The target is a HIT domain-containing protein, or possibly one domain of it: MENLWAPWRMNYIKSDKTKECIFCTGPQANDDMGRKLLFRGEFSFVIINIYPYSNGHLMVSPYRHLSCLTDLSPEELAEIGLLTQKSMKILRDSYHPDGFNIGYNIGKSGGAGFEEHIHCHIVPRWTGDTNFMPVLADTKVHPEHIEATFQRLYPVFQELKI

The starting binder is a nanobody (VHH) of 124 residues: QVQLVESGGGLVQPGGSLRLSCVASGFTFSDFAYGAMGWFRQAPGKEREGLSVISLGSDGTFSYSDSVKGRFTISRDNAKNTVYLQMNSLKPEDTAVYYCVALLERNFSIYRYWGQGTQVTVSS

Modelled complex:
Amino acid sequence: MENLWAPWRMNYIKSDKTKECIFCTGPQANDDMGRKLLFRGEFSFVIINIYPYSNGHLMVSPYRHLSCLTDLSPEELAEIGLLTQKSMKILRDSYHPDGFNIGYNIGKSGGAGFEEHIHCHIVPRWTGDTNFMPVLADTKVHPEHIEATFQRLYPVFQELKI
Amino acid sequence: QVQLVESGGGLVQPGGSLRLSCVASGFTFSDFAYGAMGWFRQAPGKEREGLSVISLGSDGTFSYSDSVKGRFTISRDNAKNTVYLQMNSLKPEDTAVYYCVALLERNFSIYRYWGQGTQVTVSS
Repeated sequence: MENLWAPWRMNYIKSDKTKECIFCTGPQANDDMGRKLLFRGEFSFVIINIYPYSNGHLMVSPYRHLSCLTDLSPEELAEIGLLTQKSMKILRDSYHPDGFNIGYNIGKSGGAGFEEHIHCHIVPRWTGDTNFMPVLADTKVHPEHIEATFQRLYPVFQELKI
Repeated sequence: QVQLVESGGGLVQPGGSLRLSCVASGFTFSDFAYGAMGWFRQAPGKEREGLSVISLGSDGTFSYSDSVKGRFTISRDNAKNTVYLQMNSLKPEDTAVYYCVALLERNFSIYRYWGQGTQVTVSS
């Protein structure tokens, strides 16, 4: 039996907490493969979105639990920008997208509701791609795609120098 | 509103078997491919012990604690929105309240839900 199940889920089952932020707990889990954490910077980190809009959808987040761009220190803001830049180069070489959507959802967002812990989305795009709303497409994300994304990107990110 | 309802507990002799069921409502397994469900138990005077976890994703990967590996089997039925724990070769030390738990990841948070528990008693 291959264990594709991340060990951190057993630890979270034992916890008394009813709700936990993945950006706070992911870097602390000491299980980068299970949490899909690709790179640890000094002030921020790069993590795969497990409910991706497209292949290679990454997020860059500060370690601190902050909700708005205006709360970031200059060092955090600068590092998030640098990691976004480096991540785009890696994604371009790995996936050859036609372009990117990059940005934040701050405050009340249209349906996402993830304003509690700020993160920068990096979404590769291809001409003619159509990411229909789940209601229209009734499409499931296969867990092996996220594992394949991690295996493809993690070694490249481990060589990253910033 | 998420609810987990356990059933299938009871009194059984050593060496016997029981099958626990946990019916989930308020969410559908297929909507939470990176979610998980599992079983815990708590014996009198002991800490809660995690027993088994199953992924809600299509591959259905699962894991067991060493204390029950080889004797207990976790499974799920998406059509019934139900997770099962088949318990074989039961021992007196398996006597405990058994709890179903769900971990659902949404909105970049991990939410944990517990059932109310079902009693399992193993004695001659």

The site on the target takes in helical residues such as W8, R9, Y12, I13 and I22, strand residues such as K19, E20 and M59, and loop residues including L4, W5, S15 to T18, I50 and Y51. Both chains are numbered sequentially, without an antibody numbering scheme. Every structure and every change in binding described here is predicted, not measured.

Each candidate makes one substitution in the template, the best binder so far. The first template is the starting nanobody, which cannot be placed on the target with confidence.

Does binding rise after R112->I in the binder's CDR3?

Result: No, it is predicted to fall. A long, positively charged side chain becomes a branched hydrocarbon, but neither version has a dependable pose, so no contact explains the loss. R112 stays.

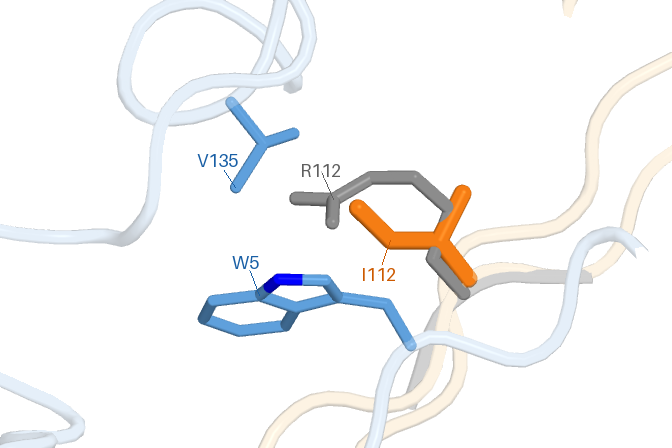
R112->I near target W5 and V135, with the old binder laid onto the new pose, the old side chain gray, the new one orange and target residues blue. Dashes in these pictures mark polar contacts in a single prediction; the text follows the consensus of the predictions, so the two can differ.

Does S55->I in CDR2 improve binding to the target?

Result: No, it makes predicted binding worse. Isoleucine removes serine's hydroxyl and adds greasy bulk. The binder's placement remains uncertain, leaving the cause open, and the template is unchanged.

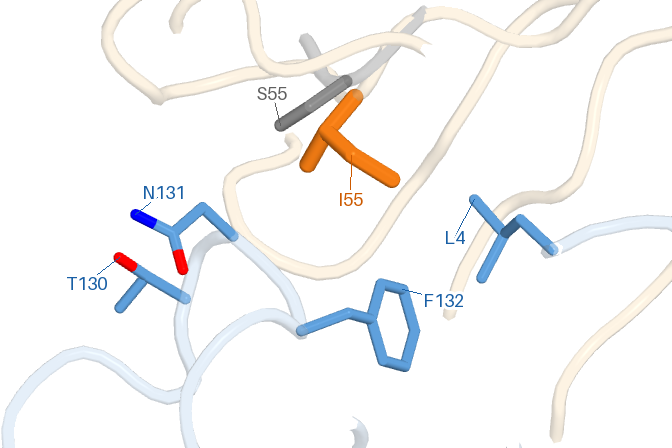
S55->I near target L4, T130, N131 and F132, with the old binder laid onto the new pose.

Suppose the substitution is R106->L in CDR3. Would that be an upgrade for binding?

Result: No, a predicted downgrade. Trading this charge for a hydrophobic side chain still yields no trustworthy interface to interpret. The template keeps R106.

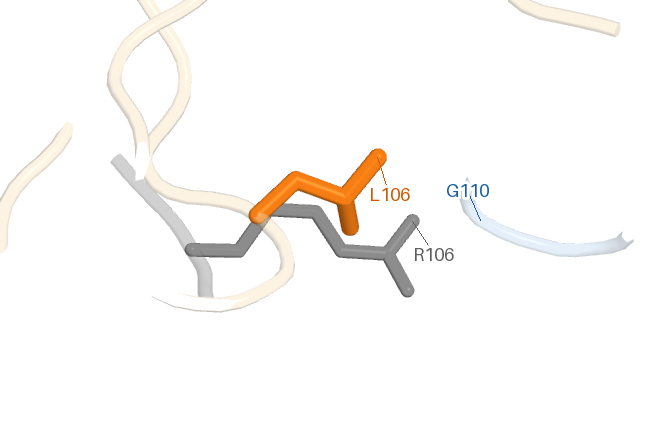
R106->L near target G110, with the old binder laid onto the new pose.

Would R112->K in CDR3 tighten or loosen the grip on the target?

Result: Tighten it, by a large predicted margin. The binder now settles into a confident pose. The side chain of its K112 hydrogen-bonds to the backbone of target Y12, I13, S15 and K17 and rests against Y12 and I13. Its own backbone bonds to the target's Y12 side chain and T18 backbone.

Carbonyl oxygens left exposed where a helix runs into a loop are good partners for a positive group. Arginine is positive too, so the likely difference is fit: lysine's compact ammonium tip may nestle where a broad, flat guanidinium cannot. This candidate becomes the template.

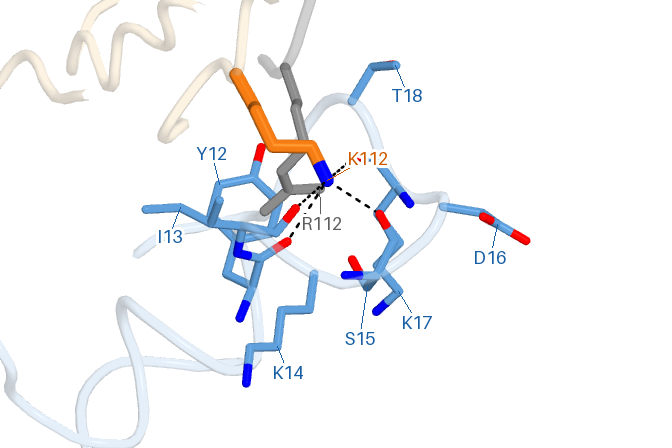
R112->K beside the target stretch from Y12 to T18.

Does binding rise after F62->L in CDR2?

Result: No, the computed binding falls. Both side chains only graze target L4. Binder F40 gains contact with target W5 elsewhere, so the contacts do not account for the decline. F62 is retained.

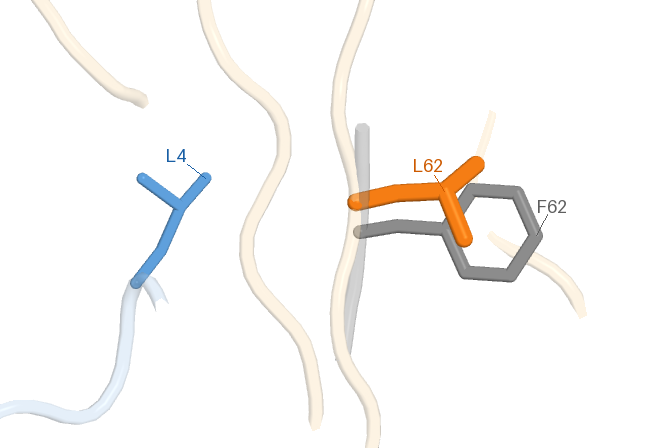
F62->L beside target L4.

Does T61->V in CDR2 improve binding?

Result: No, binding is predicted to worsen. Threonine lies against target M1, whereas valine meets target L4. The two are similar in shape, so the lost hydroxyl or the change of partner may be responsible. The template keeps T61.

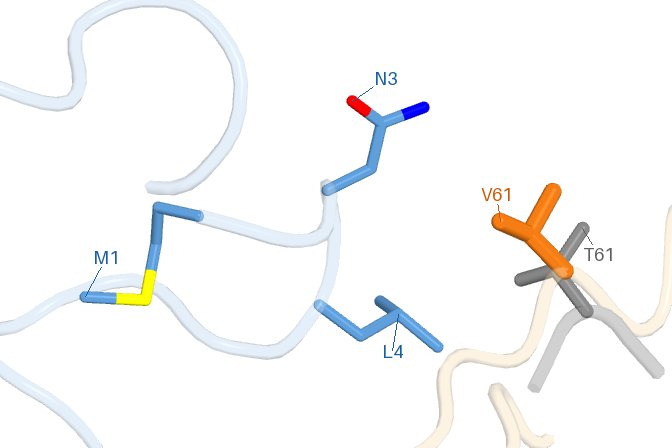
T61->V with target M1, N3 and L4.

Suppose F108->L is made in CDR3. Would that be an upgrade?

Result: No, a large predicted downgrade. Binder F108 packs among target I22, F23, M59, E116 and H119, and its backbone hydrogen-bonds to that of I22. With leucine, the binder can no longer be placed reliably. Leucine is also hydrophobic, which suggests that this pocket needs the size and flat face of a ring. F108 stays.

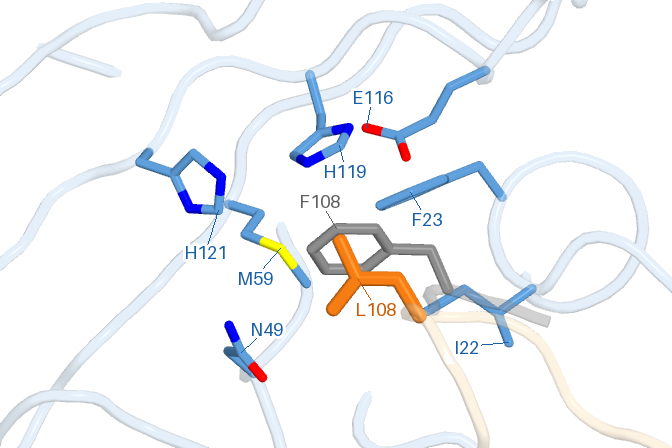
F108->L laid onto the template's pose, among target I22, F23, M59, E116 and H119.

Would Y34->D in CDR1 tighten or loosen the grip?

Result: Loosen it sharply, according to the prediction. Binder Y34 leans on target I50 and I146 and hydrogen-bonds to the I146 backbone, while the aspartate candidate has no convincing pose. Aspartate is probably too short to reach these partners, and its charge suits a pair of isoleucines poorly. Y34 is kept.

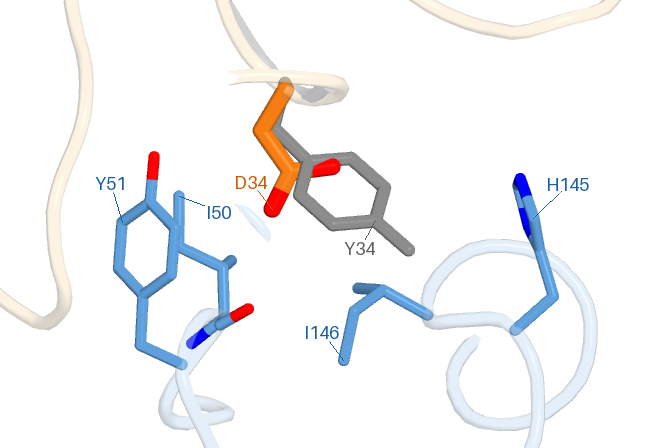
Y34->D laid onto the template's pose, near target I50, Y51, H145 and I146.

Does binding rise after S55->V in CDR2?

Result: No, it is predicted to fall steeply. Serine sits against target L4 in the template, and with valine the pose becomes uncertain. Valine and the earlier isoleucine both branch next to the backbone and lack a hydroxyl, so this position may need something small or polar despite its hydrophobic neighbour. S55 remains.

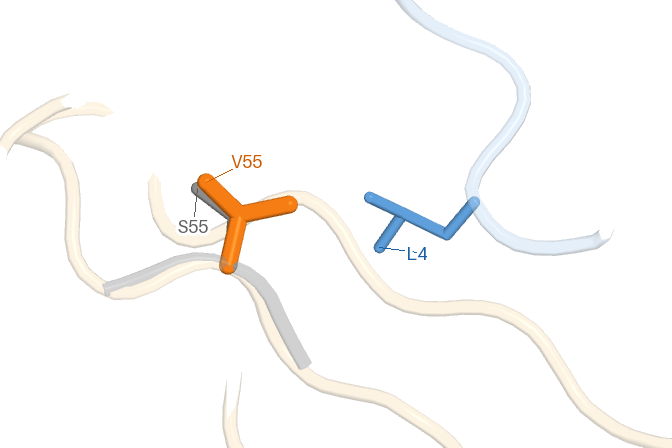
S55->V laid onto the template's pose, beside target L4.

Does I110->K in CDR3 improve binding to the target?

Result: No, it makes modelled binding far worse. Binder I110 nestles against target W8, Y12 and I22, while its backbone bonds to target Y12 and the E20 backbone. Lysine leaves no dependable pose, plausibly because burying a charge among these aromatic and aliphatic groups is costly. The template keeps I110.

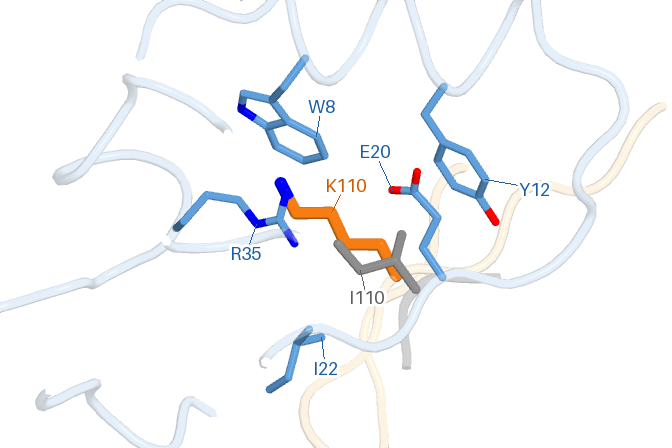
I110->K laid onto the template's pose, with target W8, Y12, E20, I22 and R35.

Suppose K112->W is swapped into CDR3. Would that be an upgrade for binding?

Result: No, a severe downgrade in the prediction. Tryptophan keeps the backbone bond to target T18 but loses lysine's side-chain hydrogen bonds, lying instead along target K17 to E20. The pose shifts, parting binder V53 from target L4 and W5, and binder L103 from target R9. A larger surface apparently cannot replace the polar anchor, and K112 stays.

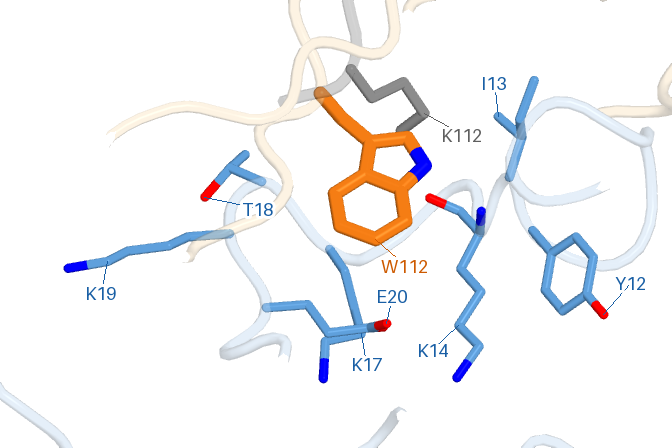
K112->W with target Y12, I13 and K17 to E20.

Would A36->V in CDR1 tighten or loosen the grip?

Result: Tighten it greatly, as modelled. Alanine only brushes target R9, whereas valine packs against it. Arginine has a hydrocarbon stem beneath its charged tip, and valine's extra methyl groups probably fill a gap beside that side chain. The new template carries V36 along with K112.

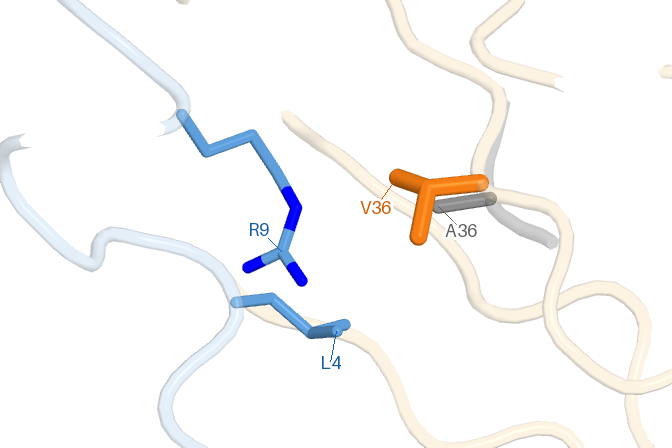
A36->V with target L4 and R9.

Does binding rise after K112->L in CDR3?

Result: No, predicted binding drops a long way. In this template, lysine still bonds to the backbone of target Y12, I13, S15 and K17. Leucine's side chain cannot donate hydrogen bonds, a likely reason why the candidate has no reliable pose. The template is unchanged.

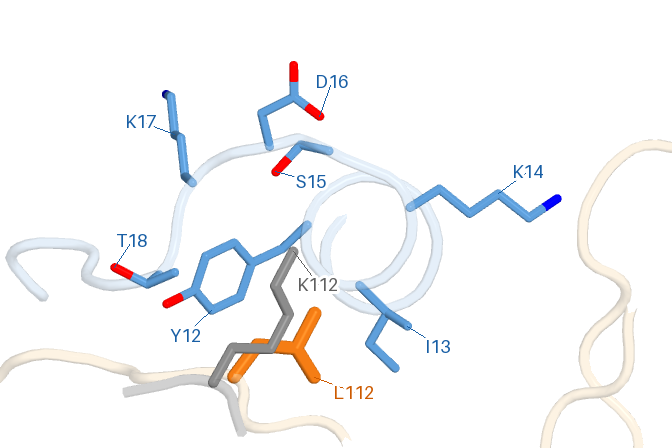
K112->L laid onto the template's pose, beside target Y12 to T18.

Does K112->Q in CDR3 improve binding?

Result: No, it is expected to make binding much worse, and the pose again becomes uncertain. Glutamine can donate hydrogen bonds, but it is neutral and shorter than lysine. Polarity alone therefore seems insufficient for these target carbonyls, and K112 is kept.

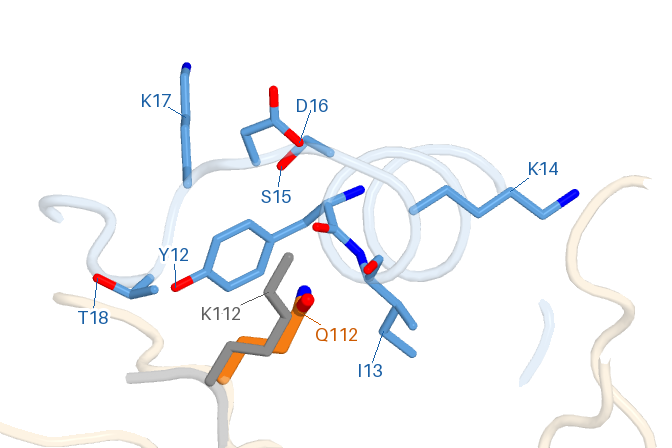
K112->Q laid onto the template's pose, beside target Y12 to T18.

Suppose the substitution is I54->F in CDR2. Would that be an upgrade?

Result: Yes, a predicted upgrade. Either side chain makes only glancing contact with target L4. Elsewhere, binder S65 loses its contact with target W5, and binder V101 its contact with target I13, so the contacts leave the gain unexplained. F54 joins V36 and K112 in the template.

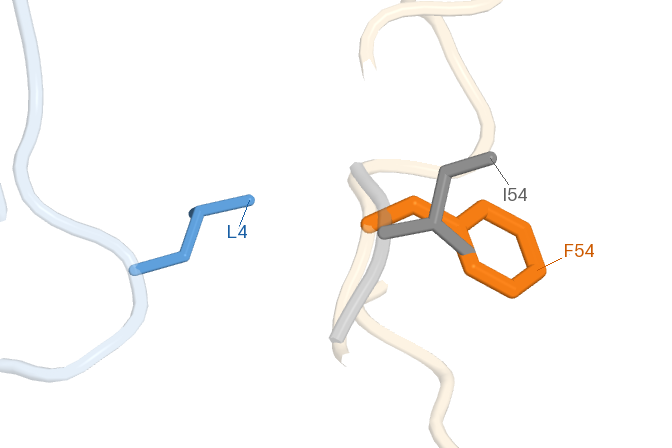
I54->F beside target L4.

Would K112->Y in CDR3 tighten or loosen the grip on the target?

Result: Loosen it, by a large computed margin. Tyrosine packs against target Y12, I13, K17, T18 and E20, keeps the T18 backbone bond and adds a hydrogen bond to E20, but lysine's side-chain bonds to the target backbone are gone. Binder V53 trades target L4 for M10, and binder I110 gains packing against target E20. Meanwhile, binder S63 loses its bond to target W5, and binder L103 leaves target R9. The new contacts seem worth less than those they replace, and K112 remains.

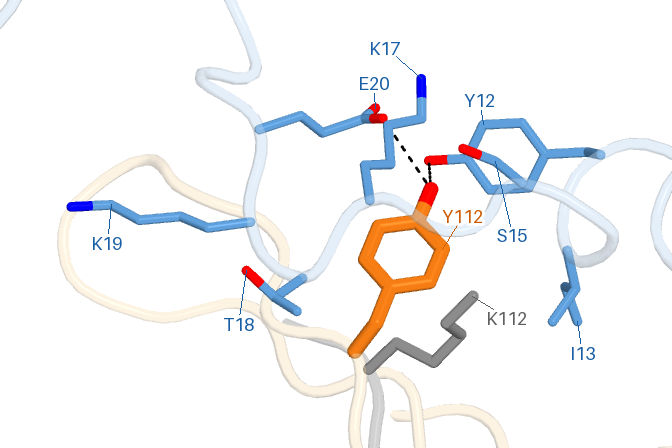
K112->Y with target Y12, I13, S15 and K17 to E20.

Does binding rise after D31->S in CDR1?

Result: No, it is predicted to stay about flat. Aspartate hardly reaches target Y51, and serine has no consistent target partner, so this position probably contributes little to the interface. The template keeps D31.

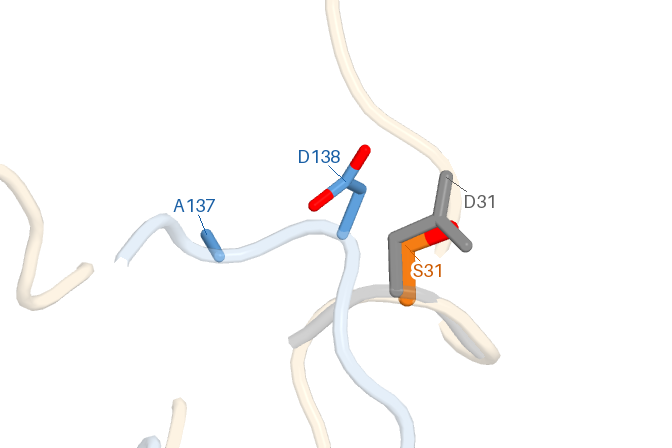
D31->S with target A137 and D138.

The best design of the series combines A36->V, I54->F and R112->K, and is predicted to bind far better than the start, with a confidently modelled interface. Its sequence is: QVQLVESGGGLVQPGGSLRLSCVASGFTFSDFAYGVMGWFRQAPGKEREGLSVFSLGSDGTFSYSDSVKGRFTISRDNAKNTVYLQMNSLKPEDTAVYYCVALLERNFSIYKYWGQGTQVTVSS

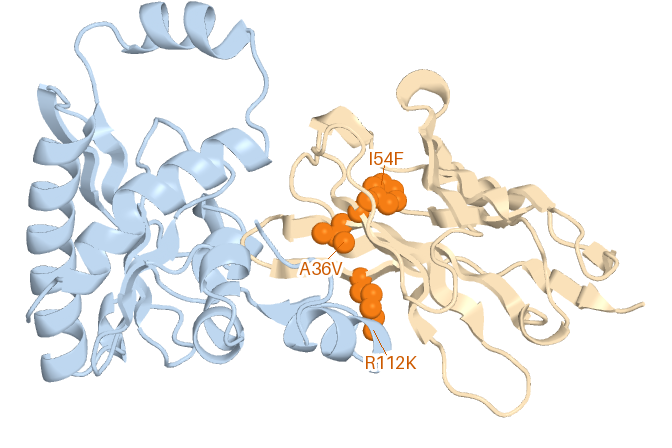
The whole final complex, with the target pale blue, the binder pale orange and the side chains that differ from the start as orange spheres.

The predictions favor a binder whose CDR3 hydrogen-bonds, backbone to backbone, with target T18, E20 and I22, and presents well-matched side chains along the way. Position 112 calls for lysine, reaching the backbone of target Y12, I13, S15 and K17. Position 108 prefers phenylalanine's ring against target I22, F23, M59 and H119, and position 110 suits hydrophobic isoleucine against target W8, Y12 and I22.

In CDR1, the predictions favor tyrosine at 34, which in the final design meets target I50, Y51, V141, P143 and I146 and bonds to the H142 backbone, and valine at 36 against target R9. In CDR2 they prefer F54, S55, T61 and F62, for less clear reasons. Further modelled contacts, untested by substitution, include binder V53 and S63 on target W5, and binder F40, L103 and W114 on target I13.

The changes to avoid, on these predictions, are a charge in the hydrophobic surroundings of binder positions 34 and 110, a smaller aliphatic side chain at 108, a branched hydrophobic one at 55, and any of the tested alternatives to lysine at 112, even the similarly charged arginine.